User: The target is dihydroorotase from Flavobacteriaceae.
Target sequence: MKNLILAILFLIGITQSNSQENKYLPKQKIQVGVIMKIGHPEARIYNYIDFPRSNFIIKRGGIIDYKRIPGTKVVIVGVEDKKNGTRLVRIKRADGGRFFGSHPSVIANLEKALSSGELQII
Starting minibinder: DYYDFFRQNNLGAYYEILDDEYEPENGRYSREDFRRFLRRRRRDFEDEDLRDLLDDADDWARRNQ

A model of the two together, with the target as the first chain:
Amino acid sequence: MKNLILAILFLIGITQSNSQENKYLPKQKIQVGVIMKIGHPEARIYNYIDFPRSNFIIKRGGIIDYKRIPGTKVVIVGVEDKKNGTRLVRIKRADGGRFFGSHPSVIANLEKALSSGELQII
Amino acid sequence: DYYDFFRQNNLGAYYEILDDEYEPENGRYSREDFRRFLRRRRRDFEDEDLRDLLDDADDWARRNQ
């Protein structure tokens, strides 16, 4: 048998991952490392992703351009499950950049951001 | 009351967990509850952003008490 790819030749494991995972992550398997995409807010602003205030962005040399936010790929770097059922996630841009050029991460209400379309599972 | 403050400052996600961490007195959070919440979560903010938020919260509390 051949899970013989122990140290270097774990192609069997990689193959199993390739065959199962890329587009079928269930909502319930939200954990650190999951990639998502920022969508459009239902309102004028994002209600469920807590982007920094405009003056905070400017004070850090950032550029306020909300029209460039939709489509941004993000990665979950922290998850908090609260007693009231709320799940907060900390997200960073998947490309390693900063939101608006100024802020490395933001917090979002995961379930409300998903149900409103502000965050999307890819 | 504090809902408007949180919304005006893009803290909606934090507002939703405020109830999880504090019991409001008569359905209302005190100024100290809000300040304590922000200080407890200081790692979530850049230092200058947090200082400005705490100052704004104090100003807001004075106007609405």
All structures and binding outcomes here are computed predictions, not measurements.

What do the binder mutations p.Leu11Tyr and p.Asp52Tyr do together in the first trial?

Expert: The modelled interface deteriorates. Binder Leu11, in a loop, only grazes target Asp50, while Asp52, in helix 4, lies against target Phe56 and forms a salt bridge with Lys59. Tyrosine cannot supply that charge, but the variant has no reliable placement, and either mutation could be responsible.

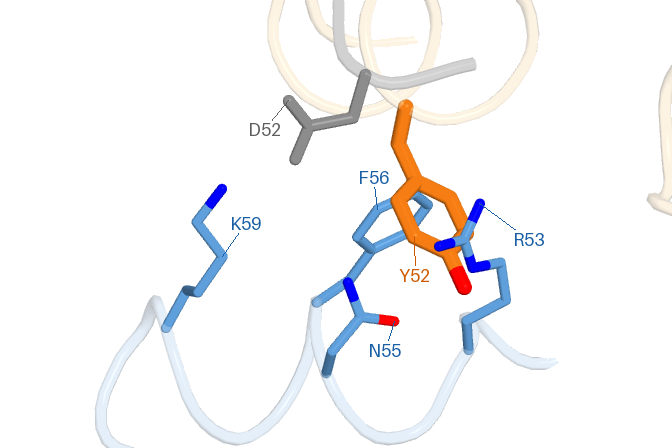
Mutation p.Asp52Tyr is overlaid on the earlier pose near target Arg53, Phe56 and Lys59, with the old side chain gray, the new orange and target residues blue. Only one of the repeated predictions is pictured each time, with dashes for its possible hydrogen bonds; the text counts only contacts that most of the models share.

User: What about p.Asp20Tyr with p.Asp49Met?

Expert: This pair is predicted to bind much more weakly. Binder Asp20, in helix 2, nestles against target Lys82, Lys83 and Asn84, hydrogen-bonding to the backbone of the latter two. Asp49, in helix 4, touches target Phe56 and hydrogen-bonds to His103. Losing small acids beside basic patches may explain why no dependable pose emerges.

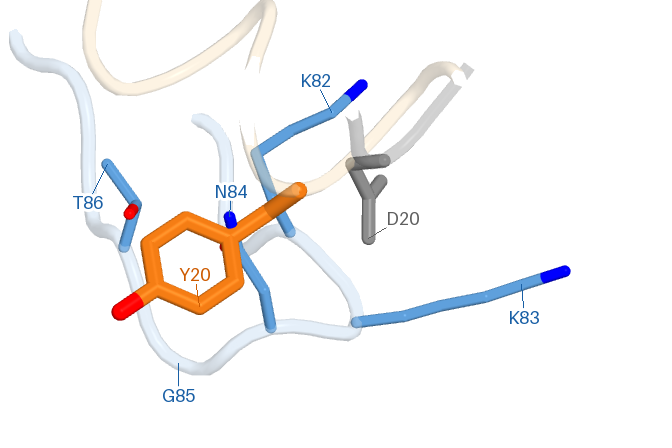
Mutation p.Asp20Tyr is overlaid on the earlier pose beside target Lys82, Lys83 and Asn84.

User: And p.Gly12Arg with p.Glu48Asp?

Expert: The modelled interface improves, so both enter the baseline. In binder helix 2, Arg12 keeps glycine's backbone hydrogen bond to target Asp50 and adds packing and a hydrogen bond with Asn47. The shorter Asp48 gives up a salt bridge to target Arg60, while neighboring Asp49 gains one to target Lys59. Arginine's reach plausibly helps, though neither mutation is tested alone.

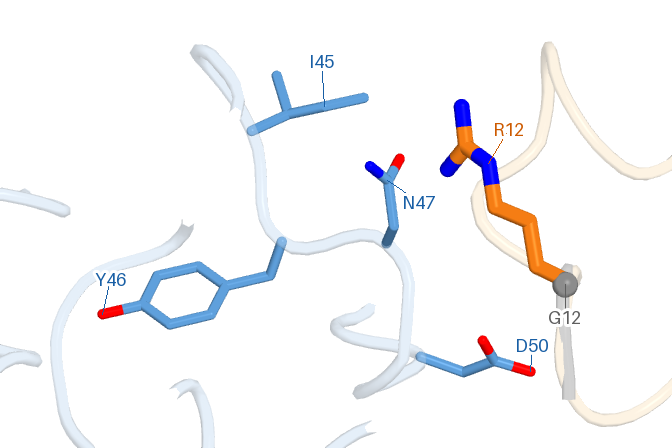
Mutation p.Gly12Arg appears with target Ile45, Tyr46, Asn47 and Asp50.

User: How does p.Asp49Ser fare?

Expert: It is expected to reduce affinity sharply, leaving the binder's position uncertain. Baseline Asp49 pairs with target Lys59 and Arg60 as well as contacting Phe56 and His103. Serine is shorter and neutral, suggesting that a carboxylate matters here.

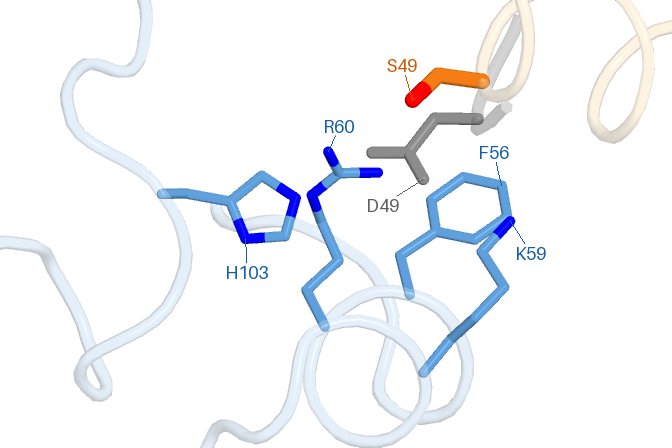
Mutation p.Asp49Ser is overlaid on the earlier pose among target Phe56, Lys59, Arg60 and His103.

User: What follows from p.Leu50Phe with p.Trp60Phe?

Expert: The modelled interface deteriorates badly, with no trustworthy pose. Neither helix 4 residue touches the target consistently in the baseline, so contacts don't explain it. The binder's own packing might be disturbed.

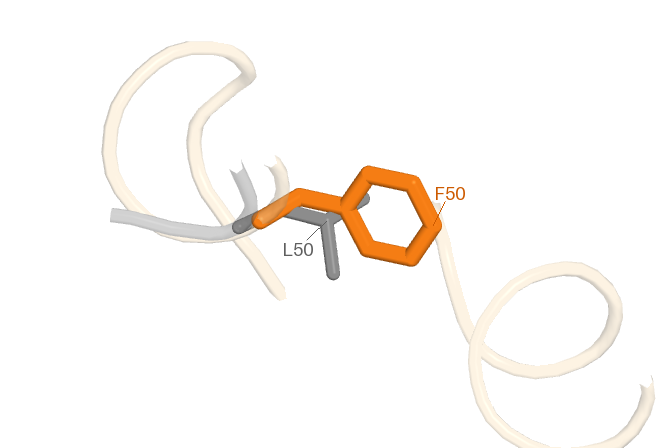
Mutation p.Leu50Phe is overlaid on the earlier pose, with no target residue close enough to draw.

User: Suppose the mutations are p.Asp44Glu and p.Glu46Pro?

Expert: Much weaker binding is predicted. Binder Asp44, in helix 3, forms a salt bridge with target Arg90, and the loop residue Glu46 does so with target Arg60. Glutamate keeps the first charge, while proline removes the second and restricts the backbone. Without a credible pose, the cause is unresolved.

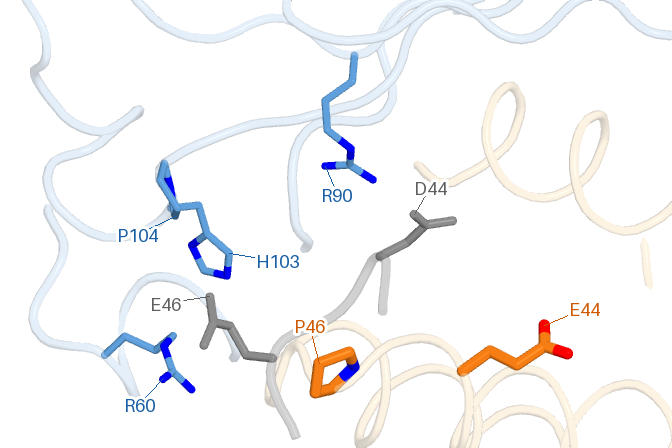
Mutations p.Glu46Pro and p.Asp44Glu are overlaid on the earlier pose near target Arg60, Arg90 and His103.

User: What does p.Asp20Gly do?

Expert: It is expected to reduce affinity greatly, and the binder finds no settled placement. Glycine removes the side chain resting against target Lys82 and Lys83, and tends to loosen helices. Either effect could contribute.

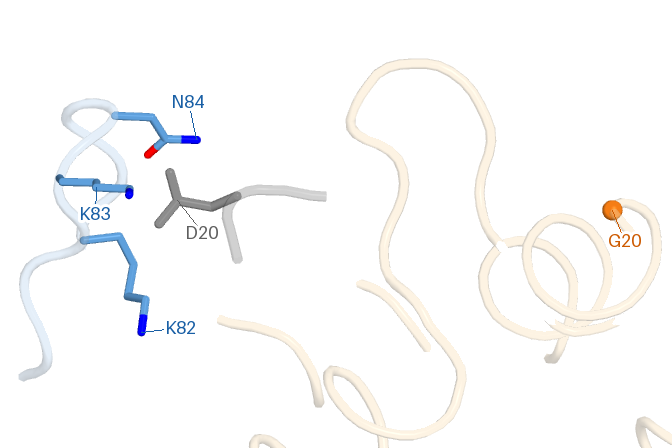
Mutation p.Asp20Gly is overlaid on the earlier pose beside target Lys82, Lys83 and Asn84.

User: How about p.Glu46Thr with p.Asp49Tyr?

Expert: Together they are predicted to bind far more weakly, without a clear pose. Both strip away acids facing the target helix that carries Lys59 and Arg60. That fits the serine result at binder position 49, although threonine's share is unknown.

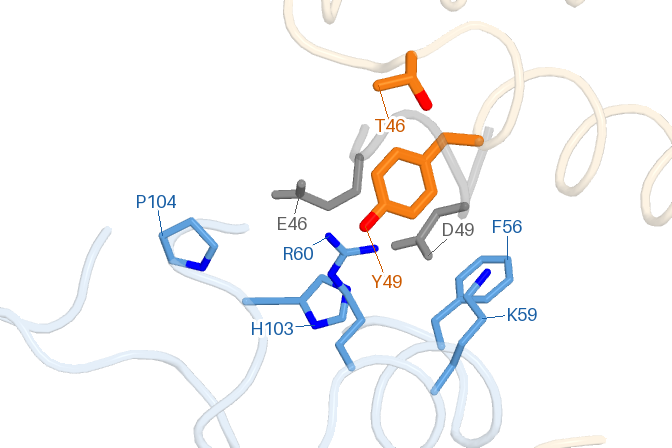
Mutations p.Asp49Tyr and p.Glu46Thr are overlaid on the earlier pose near target Phe56, Lys59, Arg60 and His103.

User: What happens with p.Leu11His?

Expert: The modelled interface deteriorates markedly and the placement becomes unreliable. Leucine's faint contact with target Asp50 hardly explains this. Since the tyrosine variant also lost ground, this binder loop may accommodate rings poorly.

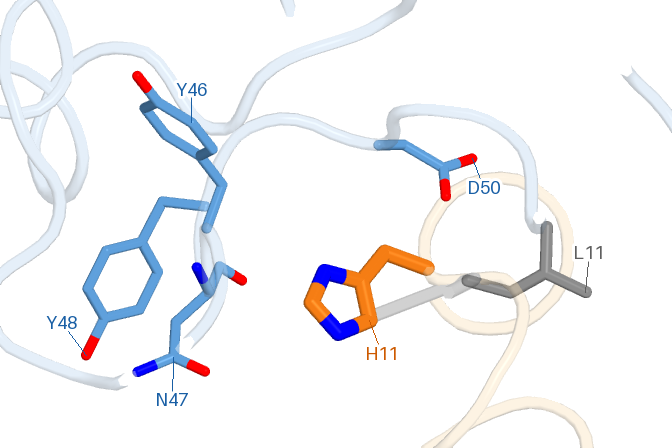
Mutation p.Leu11His appears with target Tyr46, Asn47, Tyr48 and Asp50.

User: And p.Leu53Val?

Expert: A large drop in affinity is expected, with no convincing pose. Binder Leu53, in helix 4, presses against target Phe56. Valine is shorter and less suited to helices, so it may fail to maintain that hydrophobic contact.

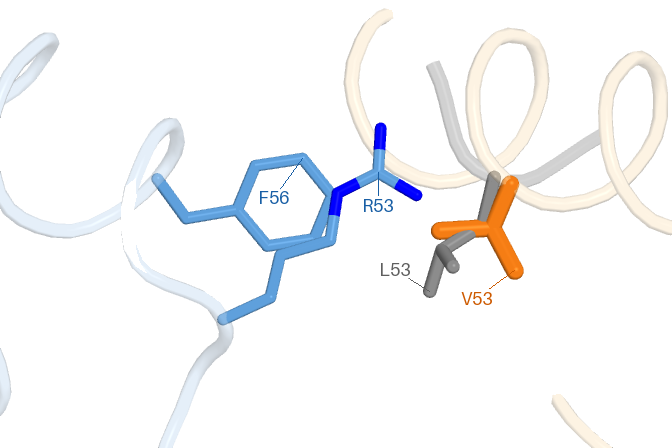
Mutation p.Leu53Val is overlaid on the earlier pose beside target Arg53 and Phe56.

User: What is the effect of p.Arg41Glu?

Expert: The variant is predicted to bind much more weakly, and its pose is uncertain. Binder Arg41, in helix 3, forms a salt bridge with Glu80 on a target strand. Reversing the charge probably turns attraction into repulsion, despite target Lys82 nearby.

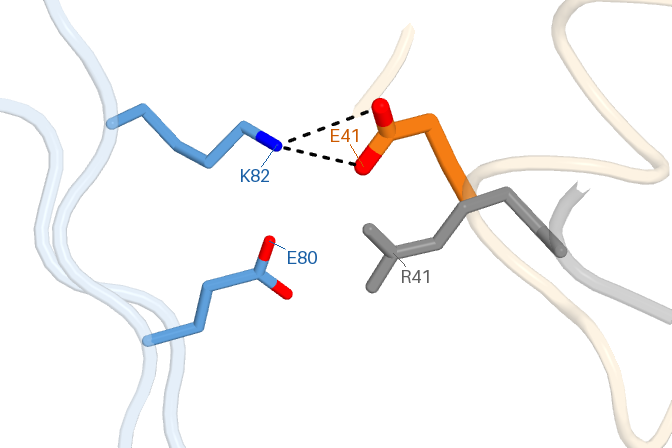
Mutation p.Arg41Glu appears with target Glu80 and Lys82.

User: What comes of p.Phe34Val with p.Asp44Glu?

Expert: This pair is expected to enhance affinity, and both join the baseline. Binder position 34, in helix 3, has no lasting target contact before or after. Glu44 retains the packing and salt bridge with target Arg90, though it nears the like-charged Glu80, and binder Asn10 loses its hydrogen bond to the backbone of target Phe51. These contacts don't explain the gain, and neither mutation can take sole credit.

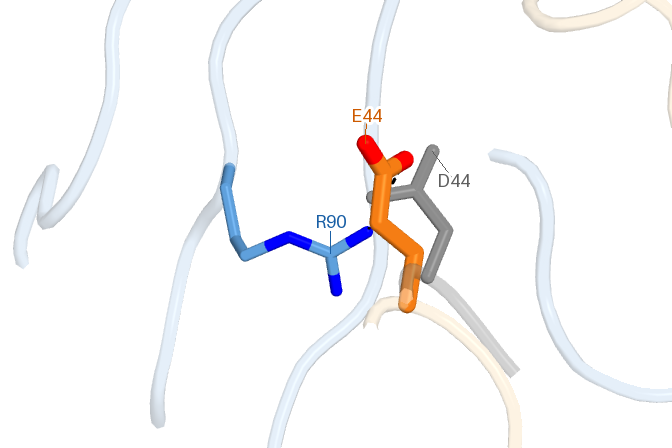
Mutation p.Asp44Glu appears with target Arg90.

User: What about p.Asn9Gln with p.Glu16Met?

Expert: The modelled interface deteriorates severely, leaving no reliable pose. Binder Asn9, in helix 1, hydrogen-bonds to target Arg53, and Glu16, in helix 2, pairs with target Lys112. Glutamine's extra length could misalign the first contact and methionine cannot form the second, but their effects are inseparable here.

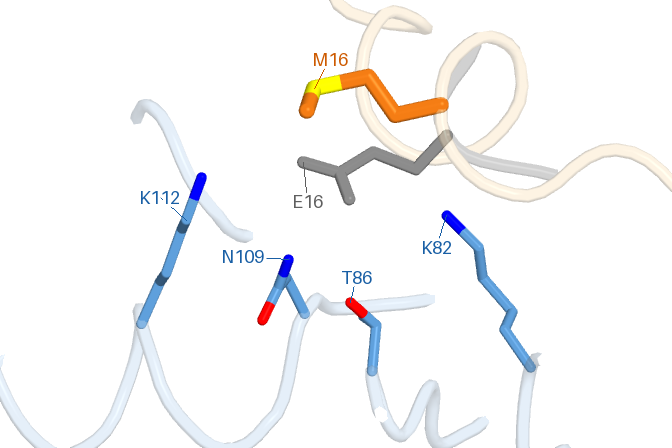
Mutation p.Glu16Met is overlaid on the earlier pose near target Lys82, Thr86, Asn109 and Lys112.

User: How does p.Glu46Pro do alone?

Expert: Predicted binding is essentially unchanged, so the baseline keeps Glu46. Proline loses the salt bridge to target Arg60 but still rests against it and also meets His103, perhaps an even trade. This variant differs from the earlier Glu44 and Pro46 design only by Val34, so the rest of the binder appears to influence what is tolerated.

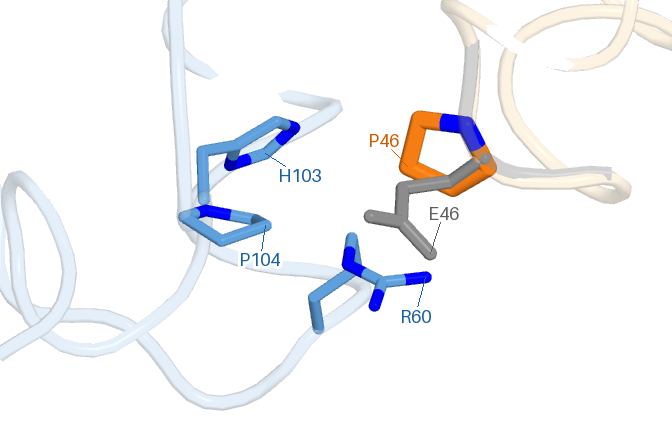
Mutation p.Glu46Pro appears with target Arg60, His103 and Pro104.

User: And p.Leu50Phe alone?

Expert: It is expected to reduce affinity substantially. Neither side chain makes steady target contact. Elsewhere, binder Tyr14 loses its backbone hydrogen bond to target Asp50, while binder Asn10 regains its bond to target Phe51. The larger ring may shift the binder's helices, and this mutation could suffice to explain the earlier loss alongside p.Trp60Phe.

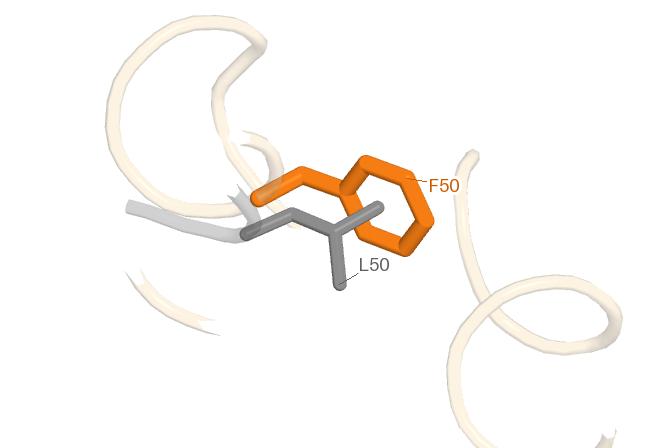
Mutation p.Leu50Phe appears with no target residue close enough to draw.

User: What does p.Asp19Lys do?

Expert: The variant is predicted to bind more tightly and becomes the baseline. Position 19, in binder helix 2, has no persistent target contact either way, and binder Glu16 loses its salt bridge to target Lys112. The contacts leave the gain unexplained, though lysine might stabilize this acid-rich helix.

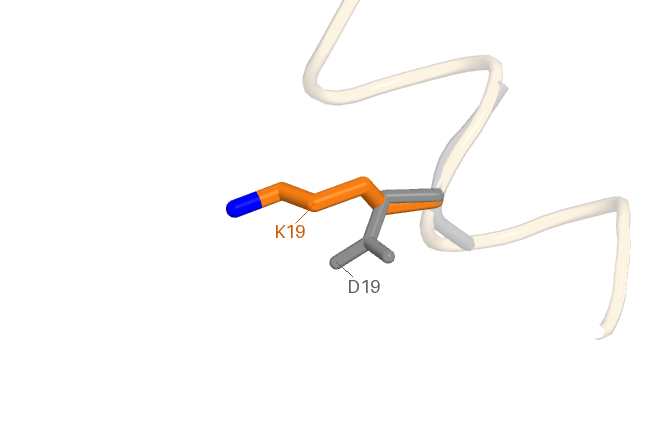
Mutation p.Asp19Lys appears with no target residue close enough to draw.

User: Which design is best overall?

Expert: That last baseline, carrying p.Gly12Arg, p.Asp19Lys, p.Phe34Val, p.Asp44Glu and p.Glu48Asp. Its interface is modelled with confidence, and it is predicted to bind far more tightly than the start.

Final sequence: DYYDFFRQNNLRAYYEILKDEYEPENGRYSREDVRRFLRRRRREFEDDDLRDLLDDADDWARRNQ

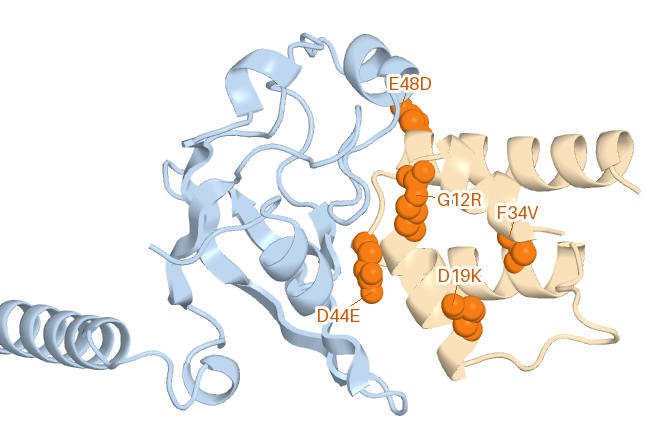
The final complex shows the target in pale blue and the binder in pale orange, with side chains that differ from the start as orange spheres.

User: What does this target want from a binder?

Expert: The predictions favor acids facing its basic residues: binder Asp49 and Asp52 at target Lys59, Asp56 at Arg53, Asp20 at Lys82 and Glu44 at Arg90. Target Glu80 calls for a positive partner, binder Arg41. Single mutations support Asp20, Arg41 and Asp49 most directly.

Hydrophobic contact comes from binder Leu53 on target Phe56, Ala13 and Tyr14 on Ile107, and Ile17 on Leu88. Binder Asn9 hydrogen-bonds to target Arg53, and the backbone of binder residues 12 to 14 engages target Asp50, with Arg12 reaching target Asn47. Binder position 46 can accept glutamate or proline, depending on context.

The predictions argue against neutralizing binder Asp20 or Asp49, reversing the charge at 41, shortening Leu53, or placing rings at 11 or 50, even though those two positions have little or no target contact.